Designing a minibinder for a nuclear transport factor 2 family protein

The target is a nuclear transport factor 2 family protein from Hydrogenophaga sp., and the sequence used here may be one domain of it.

Target sequence: MDTLLQAEQLRADCLIRRDLEALRDMLCDDLFYIHATGIRHNKSQLLSFLENGPQFLTVGVTDPVSCLSGEYGVVTGGLQMSILRRGEAMPSLVSSWMSQIWIRSAESTCGWRLKVFQSTRQVFQDA

The starting design is a minibinder of 65 residues: MDEEEEEDLEYYRKRAKEYESKEEKREVVRVLEELLEFLKDFKKVSEENFKALRNHLRIWKKLAK

Folding the sequences together gives this model.
């Protein structure tokens, strides 16, 4: 059983459900979160953004890879989201390449807490 | 610098103006460097993910100067 990929799936589900209390539980207090736009949020900034920001209609992970190293877990893959922003009639598709570092936490319901999240927008796929 | 890199640089340059200090931008560079170094020991990470992370780091190094 890959509990790390289950934690990532839970994170995606919580974004869609807007379950901020569950998200708070799975985030490290020293979270470093880099959005596909290049903007960096700490934990409180991220939660405030999610409370007041766009609605996540879909969150999908393409070809996820999980690797373990001691107390750390690594997740990488493609990330595709459909996001409905405030005041817009149509959702936007946001595609990125993501890299994540999780740390094991007995205090977290899912057994993990996200420490680093980084995403890089996908603009041109062929080089 | 190719057209894709120039377009990415311009995209992120607009966001870099929202940072209040060079130190905040340098912190992003440090975290990206550490992440890239950490990931290269894992053979299962895709070439696309490495390429994207390296490009992001290269851009932020330019913006943090």
């Amino acid at each position: 059983m890959d509990t790390l990929l289950q934690a990532e799936q839970l994170r995606a589900d919580c974004l869609i459900r807007r379950d901020l209390e569950a998200l708070r539980d799975m985030l490290c207090d020293d979270l470093f979160y880099i959005h596909a736009t290049g903007i960096r949020h700490n934990k409180s900034q991220l939660l405030s953004f999610l409370e007041n920001g766009p609605q996540f209609l879909t969150v999908g992970v393409t070809d996820p890879v999980s690797c373990l190293s001691g107390e750390y877990g690594v997740v990488t893959g493609g990330l595709q989201m459909s996001i409905l922003r405030r005041g817009e009639a149509m959702p936007s598709l946001v595609s990125s390449w993501m890299s994540q570092i999780w740390i094991r936490s007995a205090e977290s319901t899912c057994g993990w807490r996200l420490k680093v999240f980084q995403s890089t927008r996908q603009v041109f796929q062929d080089a | 610098m190719d057209e894709e890199e120039e377009e990415d640089l311009e995209y992120y340059r607009k966001r870099a103006k929202e940072y209040e200090s060079k130190e905040e931008k340098r912190e992003v560079v440090r975290v990206l460097e550490e992440l890239l170094e950490f990931l290269k020991d894992f053979k299962k990470v895709s070439e696309e993910n490495f390429k994207a992370l390296r490009n992001h780091l290269r851009i932020w190094k330019k913006l943090a100067k």

The site lies mostly on the target's strands. It offers hydrophobic side chains such as Phe32, Ile34, Val74, Trp97 and Ile101, polar ones such as Ser99, Gln118 and Thr120, and the positive charges of Arg40 and Arg121. Loop residues, including Ala36 and Thr37, complete it. The binder meets this surface with three helices and the loop between helices 2 and 3.

All structures and binding outcomes here come from computer prediction, not from measurement. Each trial makes one substitution in the parent, meaning the best design so far, and is compared with it.

Trial 1. If Glu18 in helix 1 were changed to Asp, would the binder lose grip on the target? Result: No, its predicted grip stays about the same. Glu18 rests against target Ile39, which the shorter Asp hardly reaches. Elsewhere, binder Tyr12 gains a hydrogen bond to the backbone of target Arg121, and binder Asn49 loses its bond to the backbone of target Gly77. An acidic side chain is a modest partner for isoleucine, so there is probably little to lose. The starting design remains the parent.

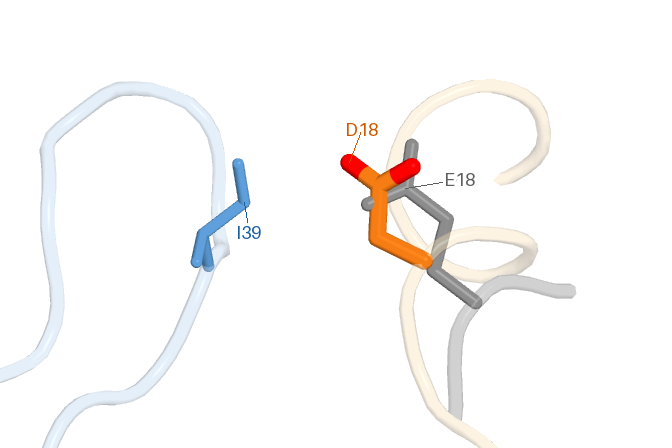
Glu18 to Asp beside target Ile39, with the old side chain in gray, the new one in orange and target residues in blue. Dashes in these pictures mark polar contacts in a single prediction; some don't hold up in repeat predictions, and the text doesn't count them.

Trial 2. Would Glu48 to Phe, in helix 3, be a gain or a loss for binding? Result: Neither one, according to the prediction. Both side chains lie against target Trp97, and the variant adds a salt bridge between binder Glu27 and target Arg40. An aromatic ring might seem the better companion for tryptophan, but the carbons of Glu apparently serve about as well. The parent keeps Glu48.

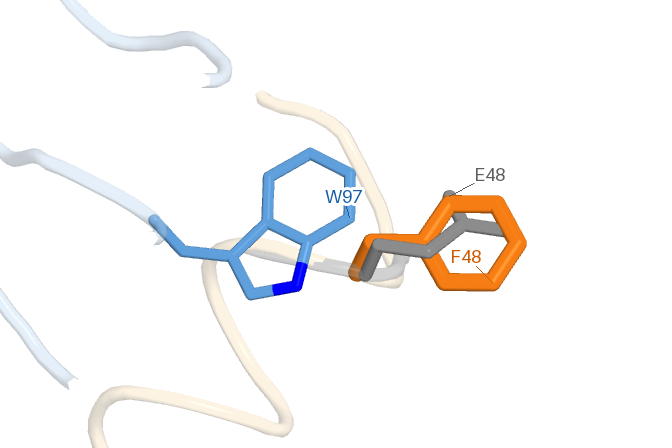
Glu48 to Phe beside target Trp97.

Trial 3. Does Ala52 to Val, in helix 3, compromise binding relative to the parent? Result: Yes, predicted binding is severely compromised. Ala52 sets its methyl group against target Trp97 and Thr120, while the Val variant cannot be placed on the target with confidence. There are thus no reliable new contacts to inspect. A plausible reading is that the helix lies too close to the target here for a branched side chain, and Val also suits helices less well than Ala. Ala52 stays.

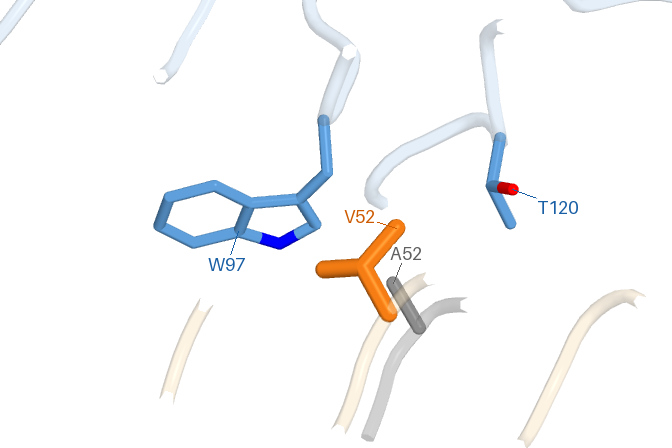
Ala52 to Val near target Trp97 and Thr120, with the variant laid onto the parent's pose.

Trial 4. In the model, does Tyr11 to Ala, in helix 1, tighten or loosen the complex? Result: It loosens the modelled complex greatly. Tyr11 lies against target Thr37 and Arg121, and with Ala the binder's position becomes uncertain. A tyrosine ring offers a broad face to threonine and to the long arginine side chain. A methyl group probably cannot replace that support, and Tyr11 is retained.

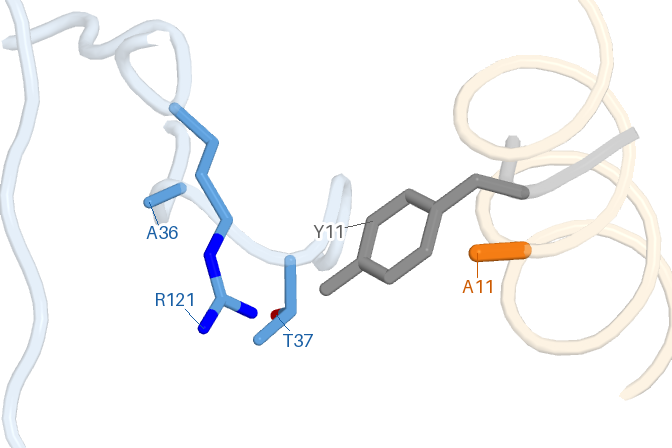
Tyr11 to Ala near target Ala36, Thr37 and Arg121.

Trial 5. Should Leu39 to Lys, in helix 2, be considered a downgrade from the parent? Result: Yes, a predicted downgrade. Leu39 sits against target Val74 and Thr76. Lys keeps Thr76 and forms a hydrogen bond to target Ser99, but leaves Val74. Other contacts shift in both directions: binder Val31 reaches target Val116, for example, while binder Phe42 and Lys44 part from target Ser69 and Cys67, respectively. The new bond probably does not repay the cost of putting a long, charged side chain in a largely nonpolar spot. Leu39 stays.

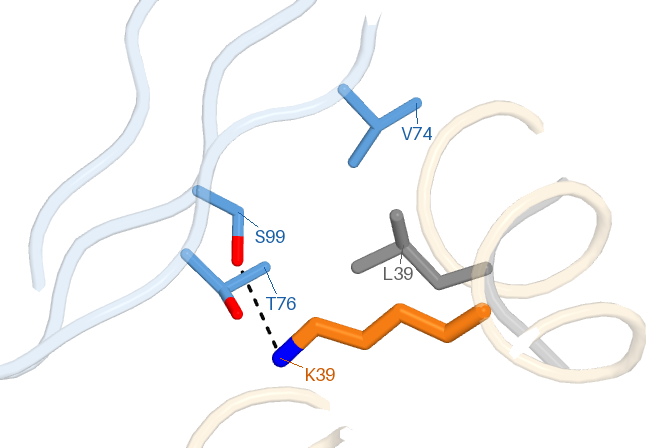
Leu39 to Lys among target Val74, Thr76 and Ser99.

Trial 6. Could Tyr12 to Trp, in helix 1, boost the binder's affinity? Result: No, predicted affinity falls sharply. Tyr12 nestles against target Thr37 and Gly38, and the Trp variant yields no trustworthy arrangement of the complex. Glycine has no side chain, so a ring can come very near the target's backbone there. The larger indole may not fit that space, and it also lacks the hydroxyl of Tyr. The parent keeps Tyr12.

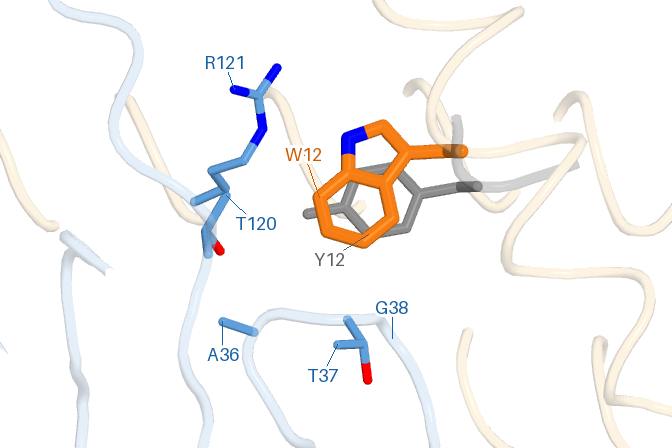
Tyr12 to Trp near target Ala36, Thr37, Gly38, Thr120 and Arg121.

Trial 7. If Lys44, in the loop between helices 2 and 3, became Ser, would the binder lose grip? Result: No, its modelled grip is essentially unchanged. Lys44 lies along target Val65 and Cys67, which Ser only grazes. Meanwhile, binder Tyr12 picks up contact with target Arg121. Neither the length nor the charge of Lys appears essential here, but Ser brings no clear advantage and is not carried forward.

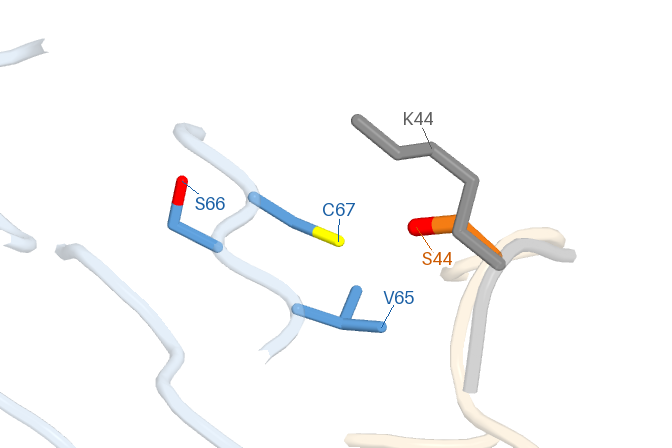
Lys44 to Ser beside target Val65, Ser66 and Cys67.

Trial 8. Would Asn49 to Asp, in helix 3, be a gain or a loss for binding? Result: A large predicted loss. Asn49 hydrogen bonds to the backbone of target Gly77 and Met98 and rests against Gly77 and Trp97. With Asp, the model no longer settles on a convincing complex. The two side chains are nearly the same shape, but the amide of Asn can both donate and accept hydrogen bonds, whereas charged Asp only accepts. Losing the donor and pressing a charge against the backbone is the likely problem. Asn49 stays.

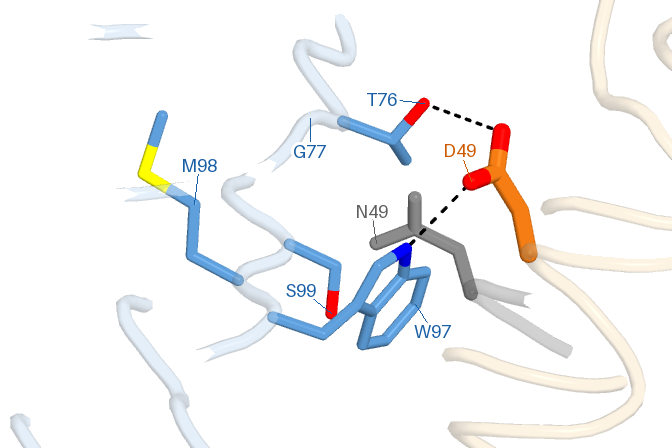
Asn49 to Asp among target Thr76, Gly77, Trp97, Met98 and Ser99.

Trial 9. Does Val28 to Ile, in helix 2, compromise binding relative to the parent? Result: No, it is a predicted improvement. Like Val, Ile contacts target Phe32 and Arg40, and its extra carbon may fill the space beside them more fully. Binder Tyr12 also gains a hydrogen bond to the backbone of target Arg121, binder Glu27 pairs with target Arg40, and binder Leu39 leaves target Thr76. Both new polar contacts have appeared separately in trials with level outcomes, so neither is a sufficient explanation alone. The Ile28 variant becomes the parent.

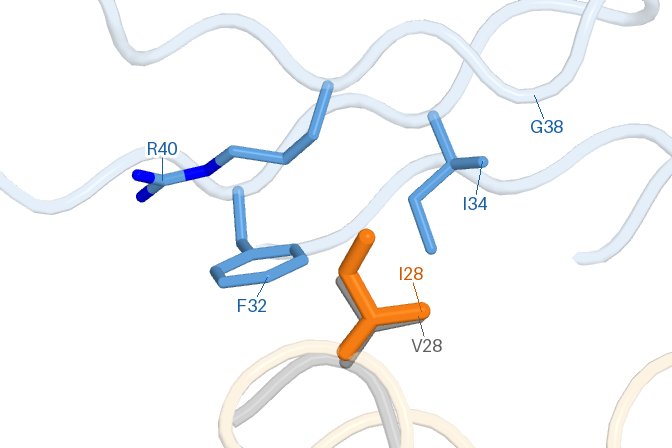
Val28 to Ile among target Phe32, Ile34, Gly38 and Arg40.

Trial 10. In the model, does Val31 to Ile, one turn further along helix 2, tighten or loosen the complex? Result: It loosens the modelled complex. Val and Ile both touch target Phe32, and nothing else changes, so the contacts do not explain the decline. Perhaps Val already fills the available room. The same added carbon can have opposite effects on neighboring turns of a helix. Val31 is kept.

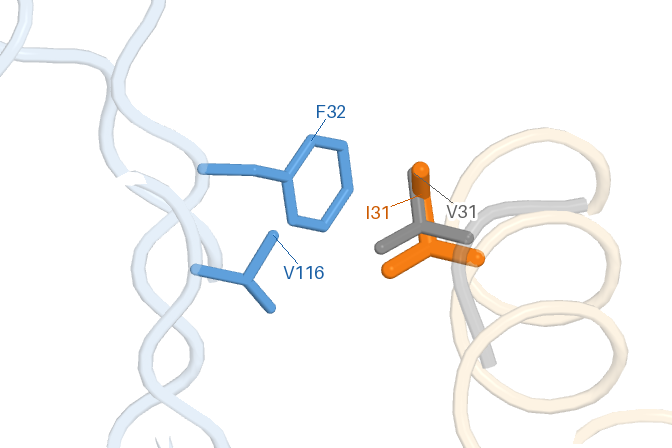
Val31 to Ile near target Phe32 and Val116.

Trial 11. Is Val45 to Tyr, in the loop between helices 2 and 3, a downgrade from the parent? Result: Yes, the model makes it a downgrade. Tyr contacts target Thr76 just as Val does, finding no new partner for its large ring. Binder Leu39 moves from target Val74 to Thr76, binder Asn49 gains contact with target Trp97, and the salt bridge from binder Glu27 to target Arg40 disappears. The added bulk may disturb the neighboring packing. The parent keeps Val45.

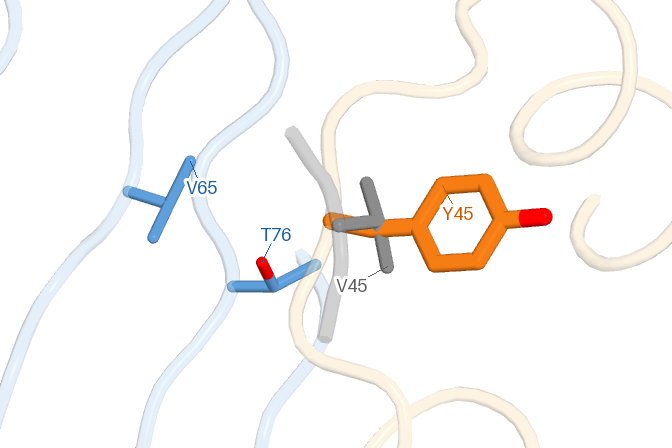
Val45 to Tyr beside target Val65 and Thr76.

Trial 12. Could Leu39 to Phe, in helix 2, boost affinity? Result: No, it is predicted to reduce binding. In this parent Leu39 touches target Val74, and Phe extends to Thr76 and Ser99 as well. Binder Arg15 also gains contacts along target Thr37, Gly38 and Ile39. However, binder Leu32 leaves target Ile34, binder Ala52 leaves target Thr120, and binder Glu27 loses its salt bridge. Since both Lys and Phe reach further and fare worse, the size and shape of Leu seem to matter, beyond its being hydrophobic. Leu39 stays.

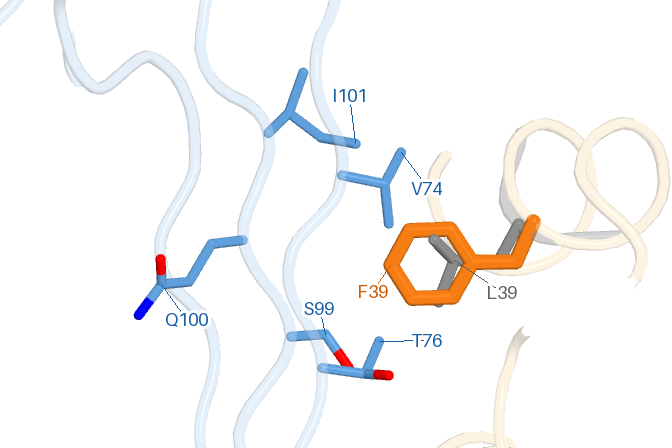
Leu39 to Phe among target Val74, Thr76, Ser99, Gln100 and Ile101.

Trial 13. If His56 in helix 3 were replaced by Ser, would the binder lose grip? Result: No, its predicted grip tightens. His56 hydrogen bonds to target Gln118 and Thr120 and presses against Thr120. Ser retains only the bond to Thr120, and binder Leu32 loses contact with target Ile34. These losses do not account for a gain. One possibility is that the histidine ring crowds this polar patch and a small side chain lets the helix sit more comfortably. Ser56 joins Ile28 in the parent.

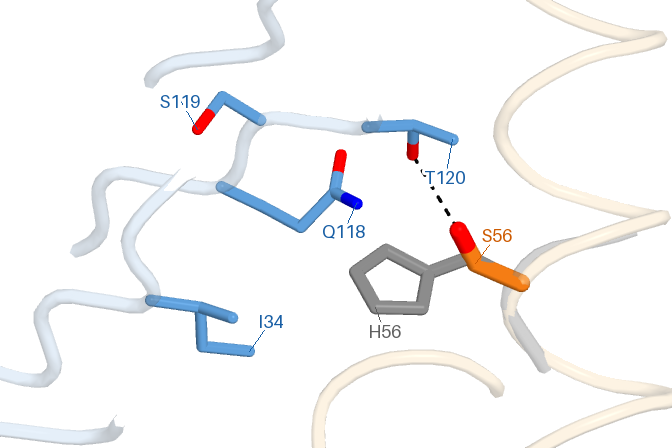
His56 to Ser near target Ile34, Gln118, Ser119 and Thr120.

Trial 14. Would Tyr19 to Gln, in helix 1, be a gain or a loss for binding? Result: Neither, as computed binding is about level. Tyr19 lies against target Ile39 and Arg40 and hydrogen bonds to the backbone of Arg40. Gln keeps only the Ile39 contact. Binder Glu27 also loses its salt bridge to Arg40, while binder Leu35 gains contact with target Ser99. These links to Arg40 therefore appear dispensable in this design. The parent is unchanged.

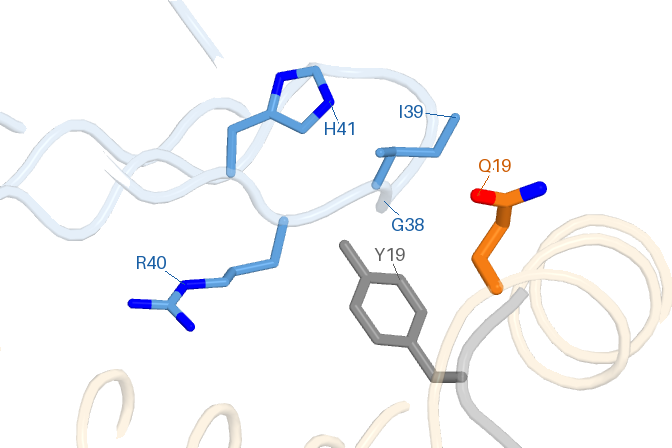
Tyr19 to Gln beside target Gly38, Ile39, Arg40 and His41.

Trial 15. Does Tyr19 to Lys compromise binding relative to the parent? Result: No, the prediction roughly matches the parent's. Lys, too, stays against target Ile39 and gives up Arg40. Binder Leu35 again reaches target Ser99, and binder Ser56 touches target Thr120 without hydrogen bonding to it. Aromatic, amide and positively charged side chains all serve here, perhaps because each has enough carbon to lay against Ile39. Tyr19 remains.

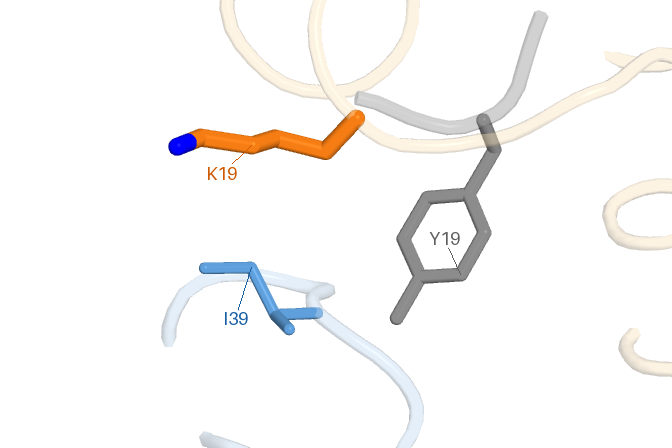
Tyr19 to Lys beside target Ile39, with the parent laid onto the new pose.

Trial 16. In the model, does Glu20 to Asn, in the loop after helix 1, tighten or loosen the complex? Result: It tightens the modelled complex. Glu20 has no consistent partner on the target, whereas Asn hydrogen bonds to the backbone of target Gly38. Binder Ile28 also reaches target Ile34, although binder Ala52 leaves target Thr120. A short, neutral amide suits an exposed stretch of backbone, and this new attachment plausibly contributes to the gain. Asn20 is carried into the parent alongside Ile28 and Ser56.

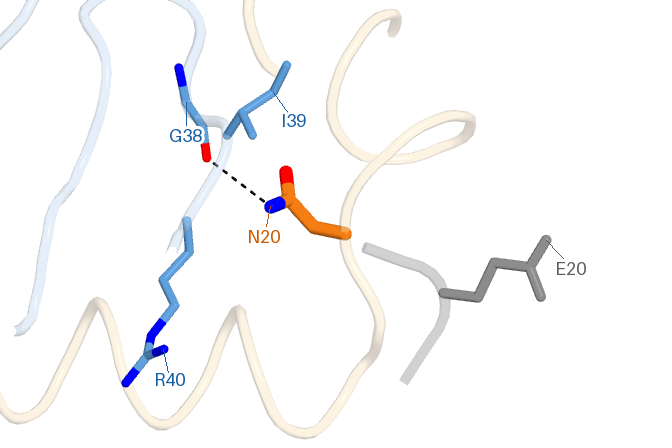
Glu20 to Asn near target Gly38, Ile39 and Arg40, with the previous parent laid onto the new pose.

Trial 17. Should Asp8 to Ile, in helix 1, count as a downgrade from the parent? Result: Yes, a downgrade in predicted binding. Asp8 forms a salt bridge with target Arg121 and touches target Val123, and Ile preserves only the latter contact. Binder Tyr11 gains a hydrogen bond to Arg121 and binder Asn20 gains one to the backbone of target Arg40, but binder Tyr12 no longer rests against Arg121. The negative charge probably helps hold the arginine beside the tyrosines, which a hydrocarbon does less well. Asp8 stays.

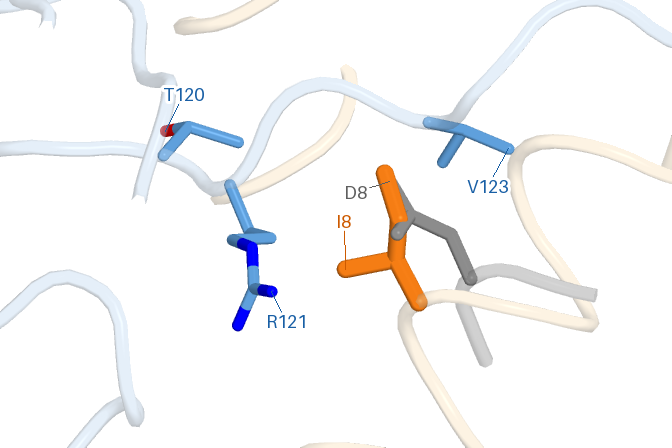
Asp8 to Ile near target Thr120, Arg121 and Val123.

Trial 18. Could Lys44 to Gly, in the loop between helices 2 and 3, boost affinity? Result: No, the model expects weaker binding. Lys44 contacts target Val65 and Cys67, while Gly merely brushes Val65. Binder Phe38 also leaves target Ile101, and binder Leu35 reaches target Ser99. Because Ser was tolerated in an earlier parent, losing the long, charged side chain is unlikely to be the whole cause. Glycine may make the loop too flexible. Lys44 is retained.

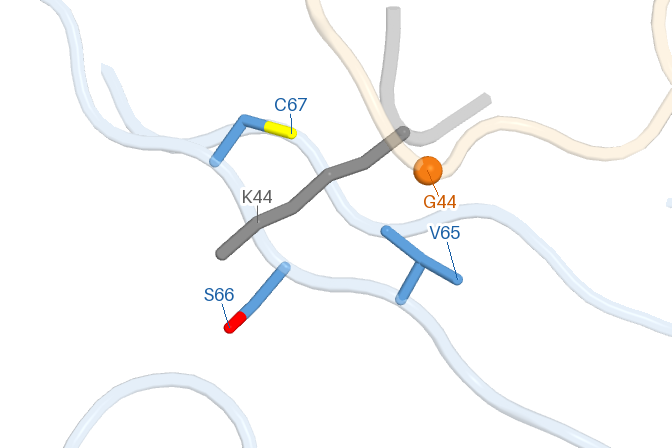
Lys44 to Gly beside target Val65, Ser66 and Cys67.

The best design overall carries Glu20 to Asn, Val28 to Ile and His56 to Ser. It is predicted to bind far better than the starting design, and its interface is modelled with confidence.

Final sequence: MDEEEEEDLEYYRKRAKEYNSKEEKREIVRVLEELLEFLKDFKKVSEENFKALRNSLRIWKKLAK

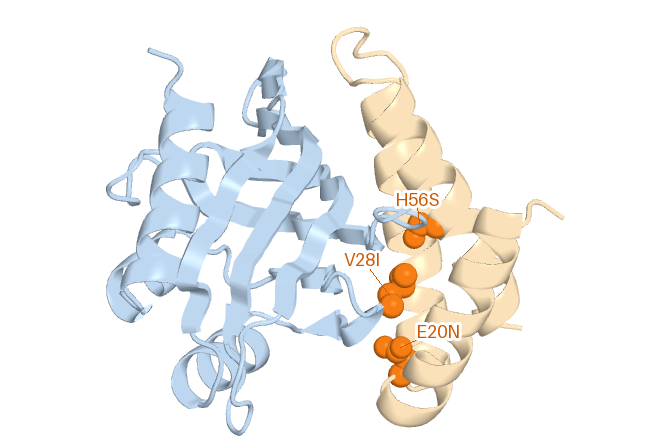
The whole final complex, with the target in pale blue, the binder in pale orange and the side chains that differ from the start as orange spheres.

What, then, does this target want from a binder? At helix 1, the predictions favor an acidic residue at position 8, facing target Arg121, and tyrosines at 11 and 12. In the final model Tyr11 lies against Arg121, while Tyr12 covers target Thr37 and Gly38 and hydrogen bonds to Thr120 and the backbone of Ala36 and Arg121. In the following loop, they favor Asn20, which bonds to the backbone of target Gly38.

Along helix 2, they favor closely fitted aliphatic side chains: Ile28 against target Phe32 and Ile34, Val31 against Phe32, and Leu39 against Val74. Binder Leu32, Leu35, Phe38, Phe42 and Leu53 extend this hydrophobic face, though no trial tests them. The next loop does better with a compact Val45 and with Lys rather than Gly at 44. In helix 3, the predictions favor the neutral amide of Asn49 against the backbone of target Gly77 and Met98, a small Ala52 beside target Trp97, and a small Ser56, even though that serine has no steady target contact in the final model.

Binder positions 18, 19 and 48 tolerate the substitutions tried. The predictions argue most strongly against removing the ring at 11, enlarging the side chains at 12 or 52, and putting a negative charge at 49. They also discourage extra bulk at 31, 39 and 45, a lysine at 39, and giving up the charge at 8.